User: The target is an endonuclease/exonuclease/phosphatase family metal-dependent hydrolase from Kribbella.

Target sequence: MLRIVAYNIQDGGHGRLEAIAAILRDLQPDAAAIVEANSRSNAEWLARELGYDIVFGHANTPFHLAWITRRPILSHHNHRHPVLSKTLLELDIDWDGQPLQLFATHLTPLLRPDREIRRLIEVEALLDVVRARPDRPRILVGDFNTTNPSAPVTRILDDGFVDCYDTVNPGQDGLTHPTDAPTWRLDFIFASRSLAPRLRSCQVHAGEELVPVSDHFPVSATFA

Starting binder sequence: DDDVDADKFLKEMFSAYDKVDEKSDSLESILLRIIILLRALAFLLKSKNKSEANDKLKEMIIDVLKELIPEFFPLAVEEIKKRRRKDRRR

Computed backbone of the complex, before any changes:
């Protein structure tokens, strides 16, 4: 079993770290992508609290990313491509003797048609980076600031990924943002088609107790 | 290499767009956003890259222009009216 979590913790999690750590501990991730890891020390604190290793990804803006994991790290790469508003953070882990590529990203915000153009340009760039990596099973996660269907998401699916939530929960909304009035599914876990047969579940972890913790709900996917 | 240069050009255009958009919805701001989108569209139309991604980008730019250009004209007409009133020294 492998569990991957993506969690936008809003503004580095300032004042909410204990609650964020409790949520992550309950989810039991093998690896978690921390989106809006604006404070490196906060992200490092979360990793220490879980007893996990951390890889930090400085972005082109102060909205950084981190991977935290309890699996052996094979390598890691922070792809600060100039086209990306933030970054694409790669974590390569050993999954019971199998190498697995994990990618986290955070696309430009605002649900507007002109920002969708920007997001599609970002997606083209990040897919070029991913294609240049060794051809291995891979998972792409984060806050894409757009929905499915959309031009950016459709482009990712056309490149050979599946939308894990939509695959397991057809016809369900899976709204991730905002937590106080859920309206959009902006947070995704995409898996390469080679991993799709191993996908067992994908959940948006919603609840009233999570509303004050972040303006996004965490998303998890479990593979066997 | 040519793909990296094209990506940088488009990013620069949309970074400029975002900066103008942040400031206001003034006549000048709308016009500058239209100009930037027209420059991006012209670049894509001249491109030898006939990919589905380039076609999608062109389509999306045209869709945004369809919204911005009609917004510009009423504001421009009102600006002309203000200049006529000022010239008549009301």
């Amino acid at each position: 079993m492998l569990r991957i979590v993506a969690y936008n913790i809003q503004d580095g999690g300032h004042g909410r770290l204990e609650a964020i750590a409790a949520i992550l501990r309950d989810l039991q991730p093998d690896a978690a992508a921390i989106v809006e890891a604006n404070s490196r020390s906060n992200a490092e604190w979360l990793a220490r609290e879980l007893g996990y290793d951390i890889v930090f990804g400085h972005a082109n803006t102060p909205f950084h990313l981190a991977w935290i994991t309890r699996r052996p790290i094979l390598s890691h790469h922070n792809h600060r491509h100039p086209v990306l508003s933030k970054t694409l953070l790669e974590l390569d882990i050993d999954w019971d003797g199998q190498p697995l590529q994990l990618f986290a990203t955070h696309l430009t915000p605002l649900l507007r048609p002109d920002r969708e153009i920007r997001r599609l340009i970002e997606v083209e760039a990040l897919l070029d980076v991913v294609r240049a990596r060794p051809d291995r099973p891979r998972i792409l996660v984060g806050d894409f600031n757009t929905t499915n269907p959309s031009a950016p998401v459709t482009r990712i699916l056309d490149d050979g990924f599946v939308d894990c939530y939509d695959t397991v929960n057809p016809g369900q909304d899976g709204l991730t943002h905002p937590t106080d009035a859920p309206t959009w599914r902006l947070d995704f876990i995409f898996a390469s088609r080679s991993l799709a047969p191993r996908l067992r579940s994908c959940q948006v972890h919603a609840g009233e107790e999570l509303v004050p913790v972040s303006d996004h709900f965490p998303v998890s996917a479990t593979f066997a | 290499d040519d793909d990296v240069d094209a990506d940088k050009f488009l990013k620069e255009m949309f970074s400029a767009y975002d900066k103008v958009d942040e400031k206001s919805d003034s006549l000048e701001s709308i016009l500058l956003r239209i100009i930037i989108l027209l420059r991006a569209l012209a670049f894509l139309l001249k491109s030898k890259n006939k990919s589905e991604a380039n076609d999608k980008l062109k389509e999306m730019i045209i869709d945004v222009l369809k919204e911005l250009i009609p917004e510009f004209f009423p504001l421009a007409v009102e600006e002309i009216k203000k200049r006529r009133r000022k010239d008549r020294r009301r």

Model: All structures and effects on binding described here are computed, not measured.

User: With the starting minibinder as the reference, what does tyrosine in place of its Phe14 do?

Model: Phe14, on helix 1, rests against the target's Ile117 and Ile121. Predicted affinity falls with this substitution. The variant has no reliable placement on the target, so its contacts are unknown, but the added hydroxyl may be costly to bury beside those isoleucines.

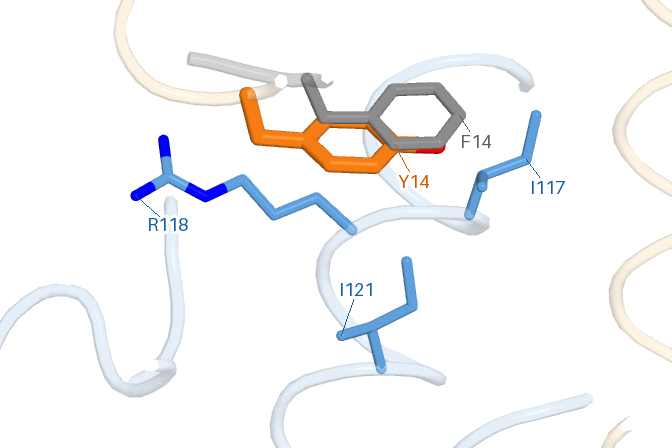
Tyrosine (orange) in place of binder Phe14 (gray), with target Ile117, Arg118 and Ile121 (blue). These views use one predicted model apiece and draw its polar contacts as dashes; only those that persist from model to model count as bonds in the text.

User: What about phenylalanine in place of Leu10, threonine in place of Asp21 and methionine in place of Leu57?

Model: On helix 1, Leu10 grazes target Ile121, while Asp21 forms a salt bridge with target Arg112 near the like-charged Asp114. Leu57, on helix 3, meets target Leu120 and Ile121. The combination is a poorer predicted binder. Its bound arrangement is uncertain, and the effects of a lost charge pair and altered hydrophobic packing cannot be separated.

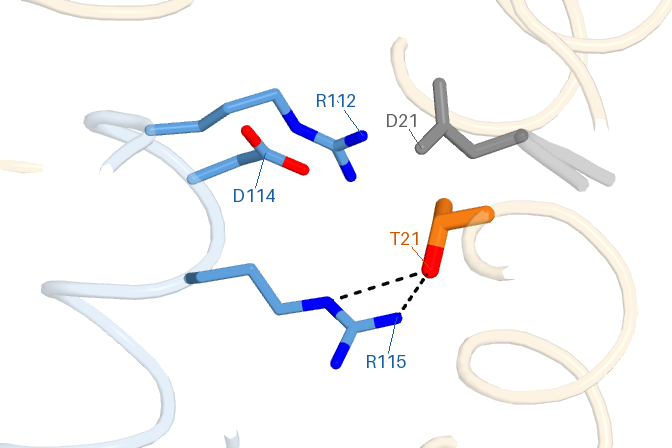
Threonine in place of binder Asp21, with target Arg112, Asp114 and Arg115.

User: And glutamate in place of Val64?

Model: Val64, on helix 3, lies against target Pro113, Asp114 and Ile117. Predicted affinity falls. No dependable complex emerges, but a carboxylate probably suits neither the hydrophobic surface nor the negative charge of Asp114.

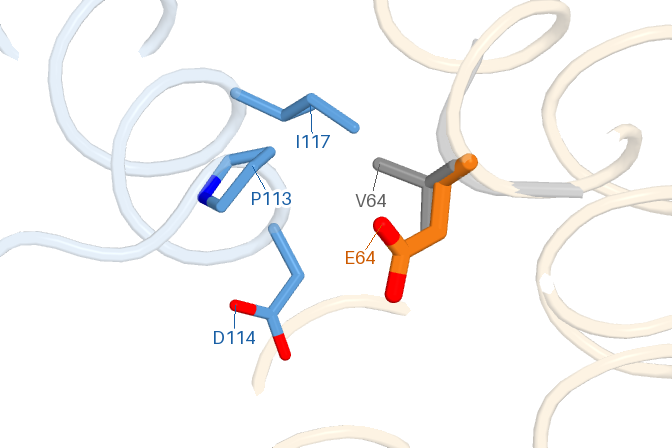
Glutamate in place of binder Val64, overlaid on the reference pose, with target Pro113, Asp114 and Ile117.

User: How does aspartate in place of Lys11 fare?

Model: Lys11, on helix 1, touches Pro82 and Val83 in a target loop and hydrogen-bonds to the Pro82 backbone. This step gives a poorer predicted binder, whose position is unresolved. A short, negative side chain may sit badly beside that nonpolar stretch and its backbone carbonyls.

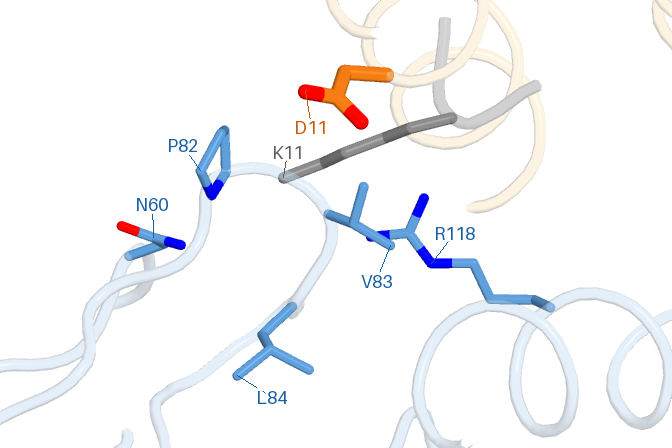
Aspartate in place of binder Lys11, with target Pro82, Val83, Leu84 and Arg118.

User: Suppose we combine tyrosine in place of Phe14, glutamate in place of Tyr17 and arginine in place of Lys56?

Model: Phe14 contacts target Ile117 and Ile121, and Tyr17, a turn along helix 1, touches and hydrogen-bonds to target Asp114. Lys56, on helix 3, lies along target Leu120 and Ala151. Together the substitutions lower predicted affinity and leave the docking uncertain. Glutamate may repel Asp114, though tyrosine at 14 is already unfavorable alone.

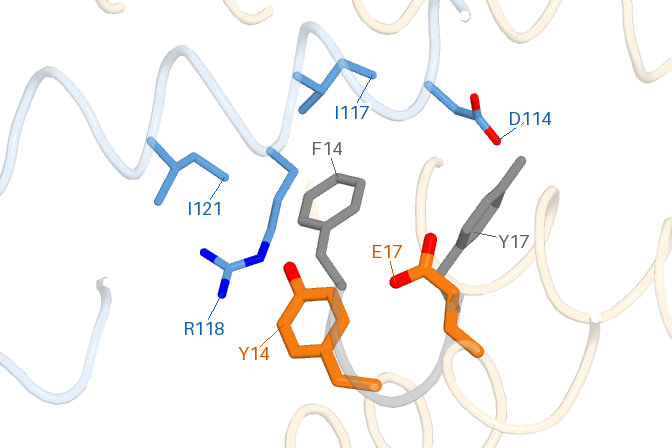
Tyrosine and glutamate in place of binder Phe14 and Tyr17, overlaid on the reference pose, with target Asp114, Ile117, Arg118 and Ile121.

User: What happens with valine in place of Phe14?

Model: This removes the ring that meets target Ile117 and Ile121. Predicted affinity is about unchanged, and the reference stays. Val14 touches target Arg118 instead, and binder Arg33, on helix 2, gains a salt bridge to target Asp114. Meanwhile, binder Lys11 loses contact with target Val83, and binder Asp18 loses its bridge to target Arg115. These gains and losses may roughly cancel.

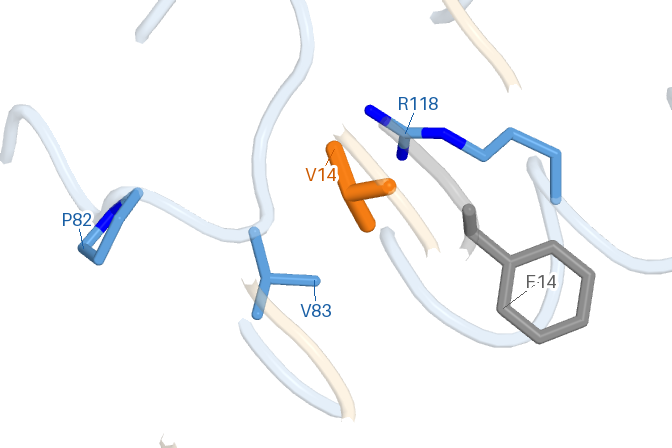
Valine in place of binder Phe14, with the reference overlaid on the new pose beside target Pro82, Val83 and Arg118.

User: And lysine in place of Tyr17?

Model: Tyr17 leans on target Asp114 and hydrogen-bonds to it. The lysine variant is a poorer predicted binder and cannot be placed with confidence. Although lysine could in principle pair with aspartate, the shape and hydroxyl of tyrosine may matter more than an opposite charge.

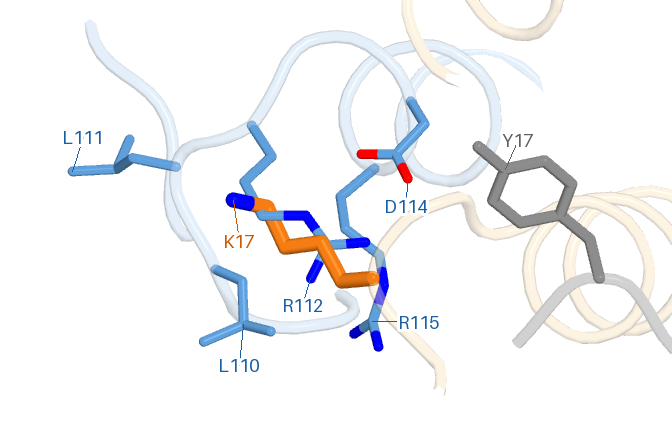
Lysine in place of binder Tyr17, overlaid on the reference pose, with target Arg112, Asp114 and Arg115.

User: What does aspartate in place of Ala53 do?

Model: Ala53, on helix 3, sits against target Glu124. Predicted affinity falls. There is no trustworthy structure to inspect, but repulsion between the new carboxylate and Glu124 is a plausible cause.

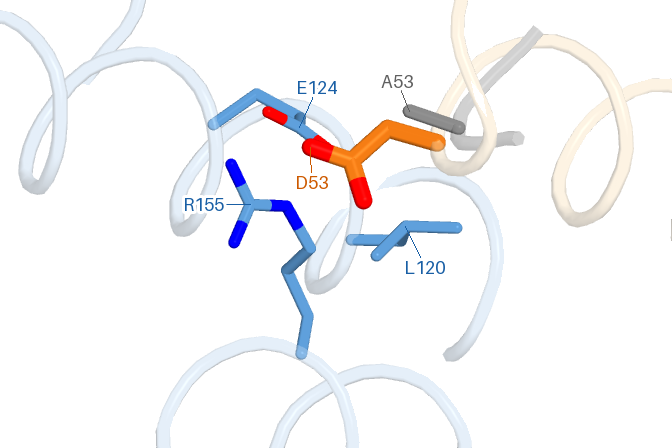
Aspartate in place of binder Ala53, overlaid on the reference pose, with target Leu120, Glu124 and Arg155.

User: How about glutamate in place of Asp18 with isoleucine in place of Phe73?

Model: Asp18, on helix 1, forms a salt bridge with target Arg115, while Phe73, on helix 3, has no consistent target contact. The pair makes a poorer predicted binder. With the binding geometry unsettled, contacts offer no explanation, and either substitution could be responsible.

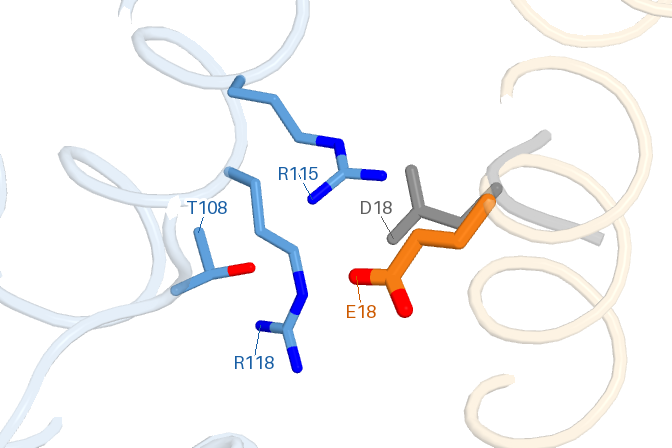
Glutamate in place of binder Asp18, overlaid on the reference pose, with target Thr108, Arg115 and Arg118.

User: What comes of tyrosine in place of Phe14, asparagine in place of Asp18 and proline in place of Leu57?

Model: In the reference, Phe14 meets target Ile117 and Ile121, Asp18 pairs with target Arg115, and Leu57 touches target Leu120 and Ile121. Predicted affinity stays about level, so the starting design remains the reference.

The binder sits differently, however. Tyr14 contacts target Val83 and Arg118, while Asn18 touches target Ser85 and hydrogen-bonds to Arg118 and the Leu84 backbone. Pro57, a residue type that tends to disrupt helices, makes no lasting target contact. The new arrangement may explain why tyrosine is tolerated here.

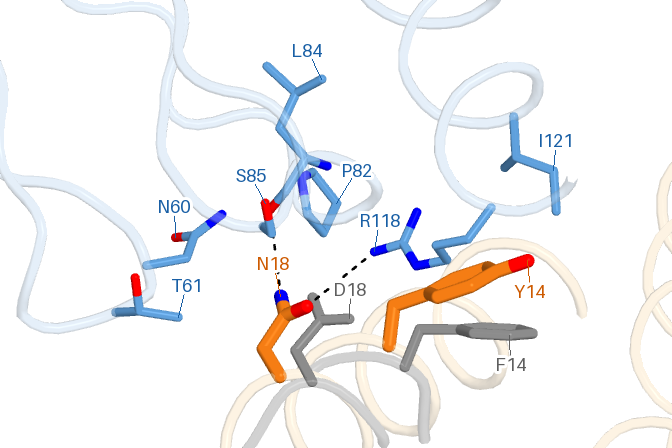
Asparagine and tyrosine in place of binder Asp18 and Phe14, with the reference overlaid on the new pose beside target Leu84, Ser85, Arg118 and Ile121.

User: What about lysine in place of Asp3 and isoleucine in place of Leu10?

Model: Both are on helix 1, where Asp3 has no regular target partner and Leu10 only brushes target Ile121. Predicted affinity rises, and this design becomes the reference. Lys3 forms a salt bridge with target Asp128, and Ile10 fits against target Val83 and Ile121. Binder Phe14 gains contact with target Arg118, although binder Asp18 loses its bridge to target Arg115. Charge pairing and fuller hydrophobic contact could each help, but this step isolates neither.

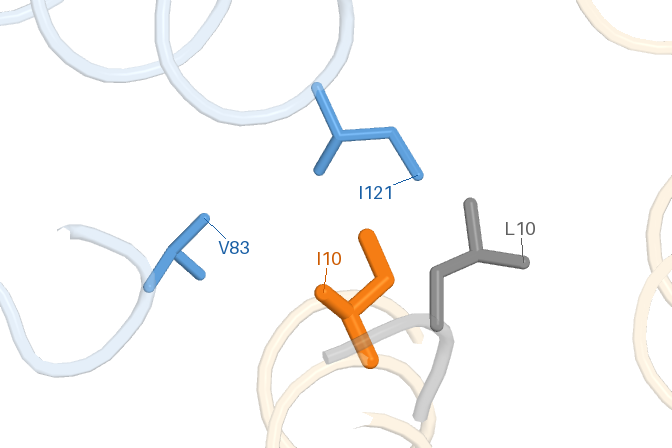
Isoleucine in place of binder Leu10, with target Val83 and Ile121.

User: On that reference, how does methionine in place of Phe14 fare?

Model: Phe14 now lies against target Arg118 and Ile121. Methionine makes a poorer predicted binder. It touches target Ile117 instead, and binder Val64 loses its own contact with that residue. The flexible chain may cover this surface less well than a flat ring.

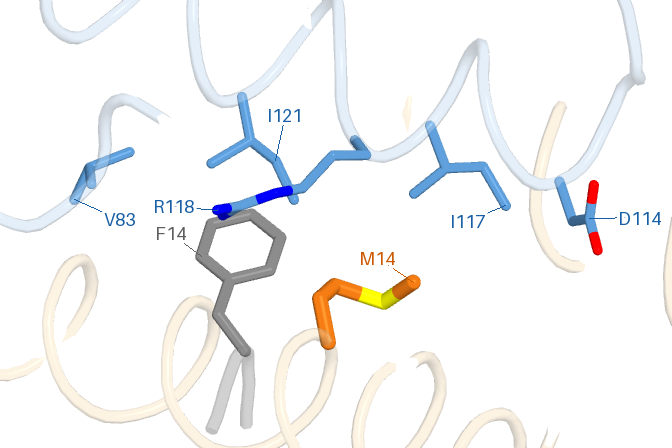
Methionine in place of binder Phe14, with target Val83, Ile117, Arg118 and Ile121.

User: And valine in place of Ala53?

Model: Ala53 offers just a methyl side chain to target Glu124. The valine variant is a far better predicted binder and takes over as the reference. Val53 keeps that contact and reaches target Arg155, while binder Asp7 gains a hydrogen bond to target His81. Valine probably fills space that alanine leaves open, without the charge that aspartate brings.

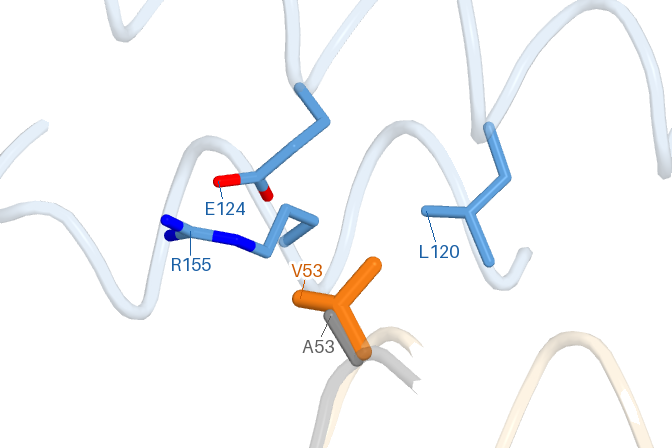
Valine in place of binder Ala53, with target Leu120, Glu124 and Arg155.

User: What does alanine in place of Lys11 do?

Model: In the current reference, Lys11 simply touches target Pro82. Predicted affinity rises, and alanine is carried forward. Ala11 touches the same proline, so the contacts do not explain the gain. Alanine favors helices and may preserve the contact without confining a long, charged chain or introducing the negative charge of aspartate.

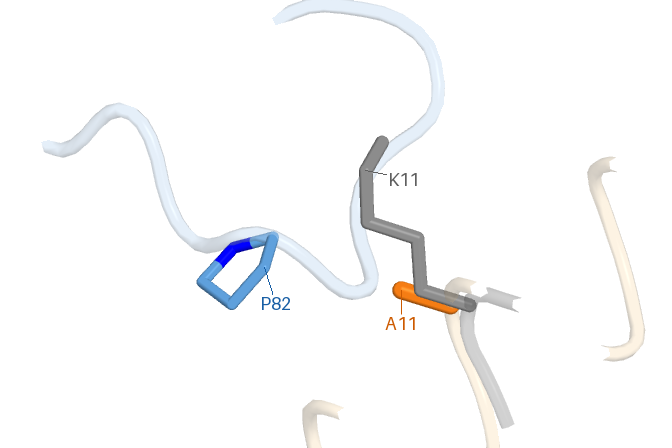
Alanine in place of binder Lys11, with target Pro82.

User: How about asparagine in place of Ser15, asparagine in place of Arg88 and threonine in place of Arg89?

Model: Neither Ser15, on helix 1, nor these arginines in the binder's tail consistently touch the target. Predicted affinity is essentially the same, and the reference is kept. Asn15 hydrogen-bonds to target Arg118, while the tail substitutions find no partner. Binder Phe14 regains target Ile117, and binder Asp18 and Arg33 form salt bridges to target Arg115 and Asp114, respectively. Why these extra contacts bring no clear gain is not evident.

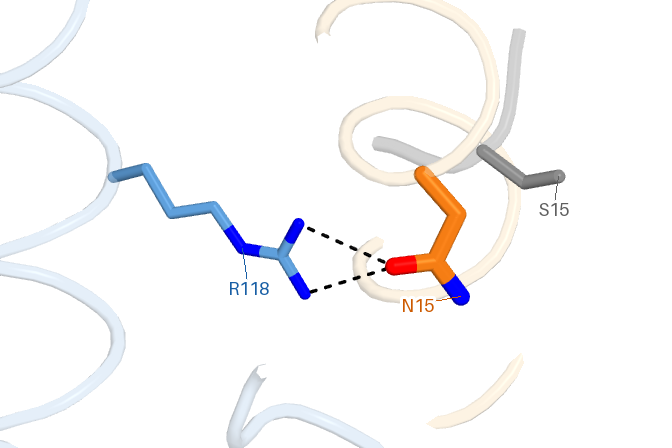
Asparagine in place of binder Ser15, with target Arg118.

User: And methionine in place of Phe14 together with glutamate in place of Pro74?

Model: Phe14 rests on target Arg118 and Ile121, and Pro74, on helix 3, has no stable target contact. Predicted affinity falls. Met14 keeps the same partners and Glu74 gains none, so the contacts reveal no cause. The result agrees with that for methionine alone, though glutamate may contribute.

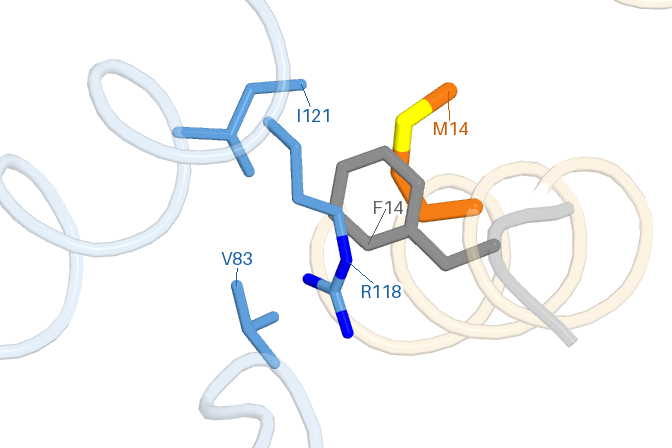
Methionine in place of binder Phe14, with target Val83, Arg118 and Ile121.

User: What happens with asparagine in place of Ser15, glutamate in place of Asp18 and asparagine in place of Asp63?

Model: Asp18 now pairs with target Arg118, while Ser15 and helix 3's Asp63 lack persistent target contacts. This is a better predicted binder and becomes the reference.

Glu18 forms salt bridges with target Arg115 and Arg118, lies against Arg115 and hydrogen-bonds to Thr108. Asn15 hydrogen-bonds to target Arg118, and Asn63 has no steady partner there. Binder Phe14 adds target Ile117, binder Val53 adds target Leu120, and binder Arg33 pairs with target Asp114. Glutamate's longer reach plausibly helps, but no substitution is isolated, and both Glu18 and Asn15 appear in earlier combinations that bring no gain.

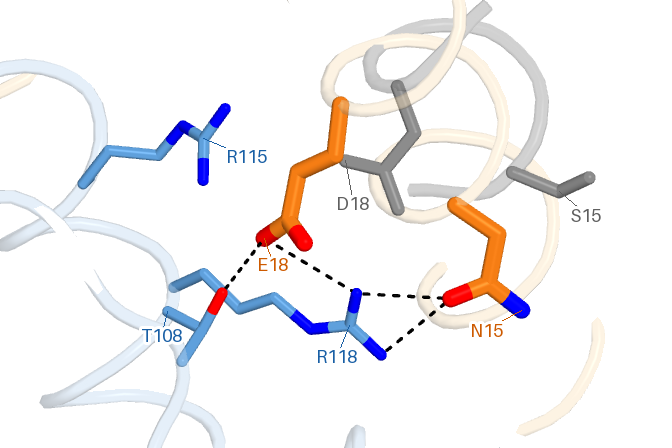
Glutamate and asparagine in place of binder Asp18 and Ser15, with target Thr108, Arg115 and Arg118.

User: Which design is best overall?

Model: It is this latest reference: DDKVDADKFIAEMFNAYEKVDEKSDSLESILLRIIILLRALAFLLKSKNKSEVNDKLKEMIINVLKELIPEFFPLAVEEIKKRRRKDRRR

It carries Lys3, Ile10, Ala11, Asn15, Glu18, Val53 and Asn63. It is a far better predicted binder than the starting design, with a confidently modelled interface.

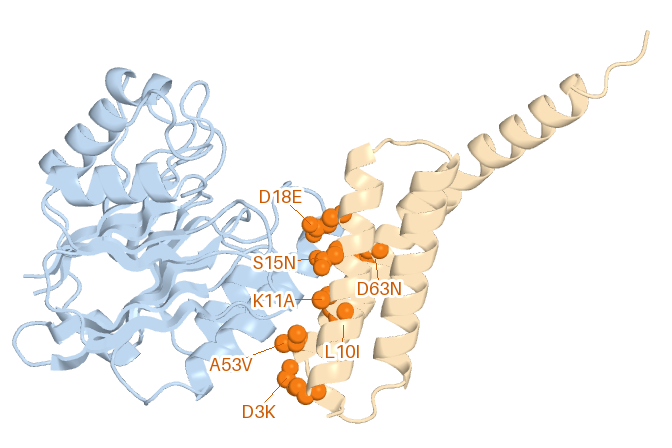
The final complex, with the target pale blue, the binder pale orange and the substituted side chains as orange spheres.

User: What does this target want from a binder?

Model: The predictions favor hydrophobic coverage of the target helix bearing Ile117, Leu120 and Ile121. The binder supplies Ile10 and Phe14 from helix 1, and Val53, Leu57, Met60, Ile61, Val64 and the Lys56 side chain from helix 3. Valine at binder position 53 and alanine at 11, beside target Pro82, are the gains most directly supported, since each is tested alone.

Around that core, the favored design matches polar partners. Binder Lys3 pairs with target Asp128, and binder Asp7 with target His81. Binder Tyr17 and Arg33 engage target Asp114, while binder Asn15, Glu18 and Asp21 face the target's basic patch of Arg112, Arg115 and Arg118.

The predictions disfavor aspartate at binder positions 11 and 53, glutamate at 64 and lysine at 17. At 14 they prefer phenylalanine to methionine or tyrosine, although valine is tolerated, as is tyrosine in a combination that sits differently on the target.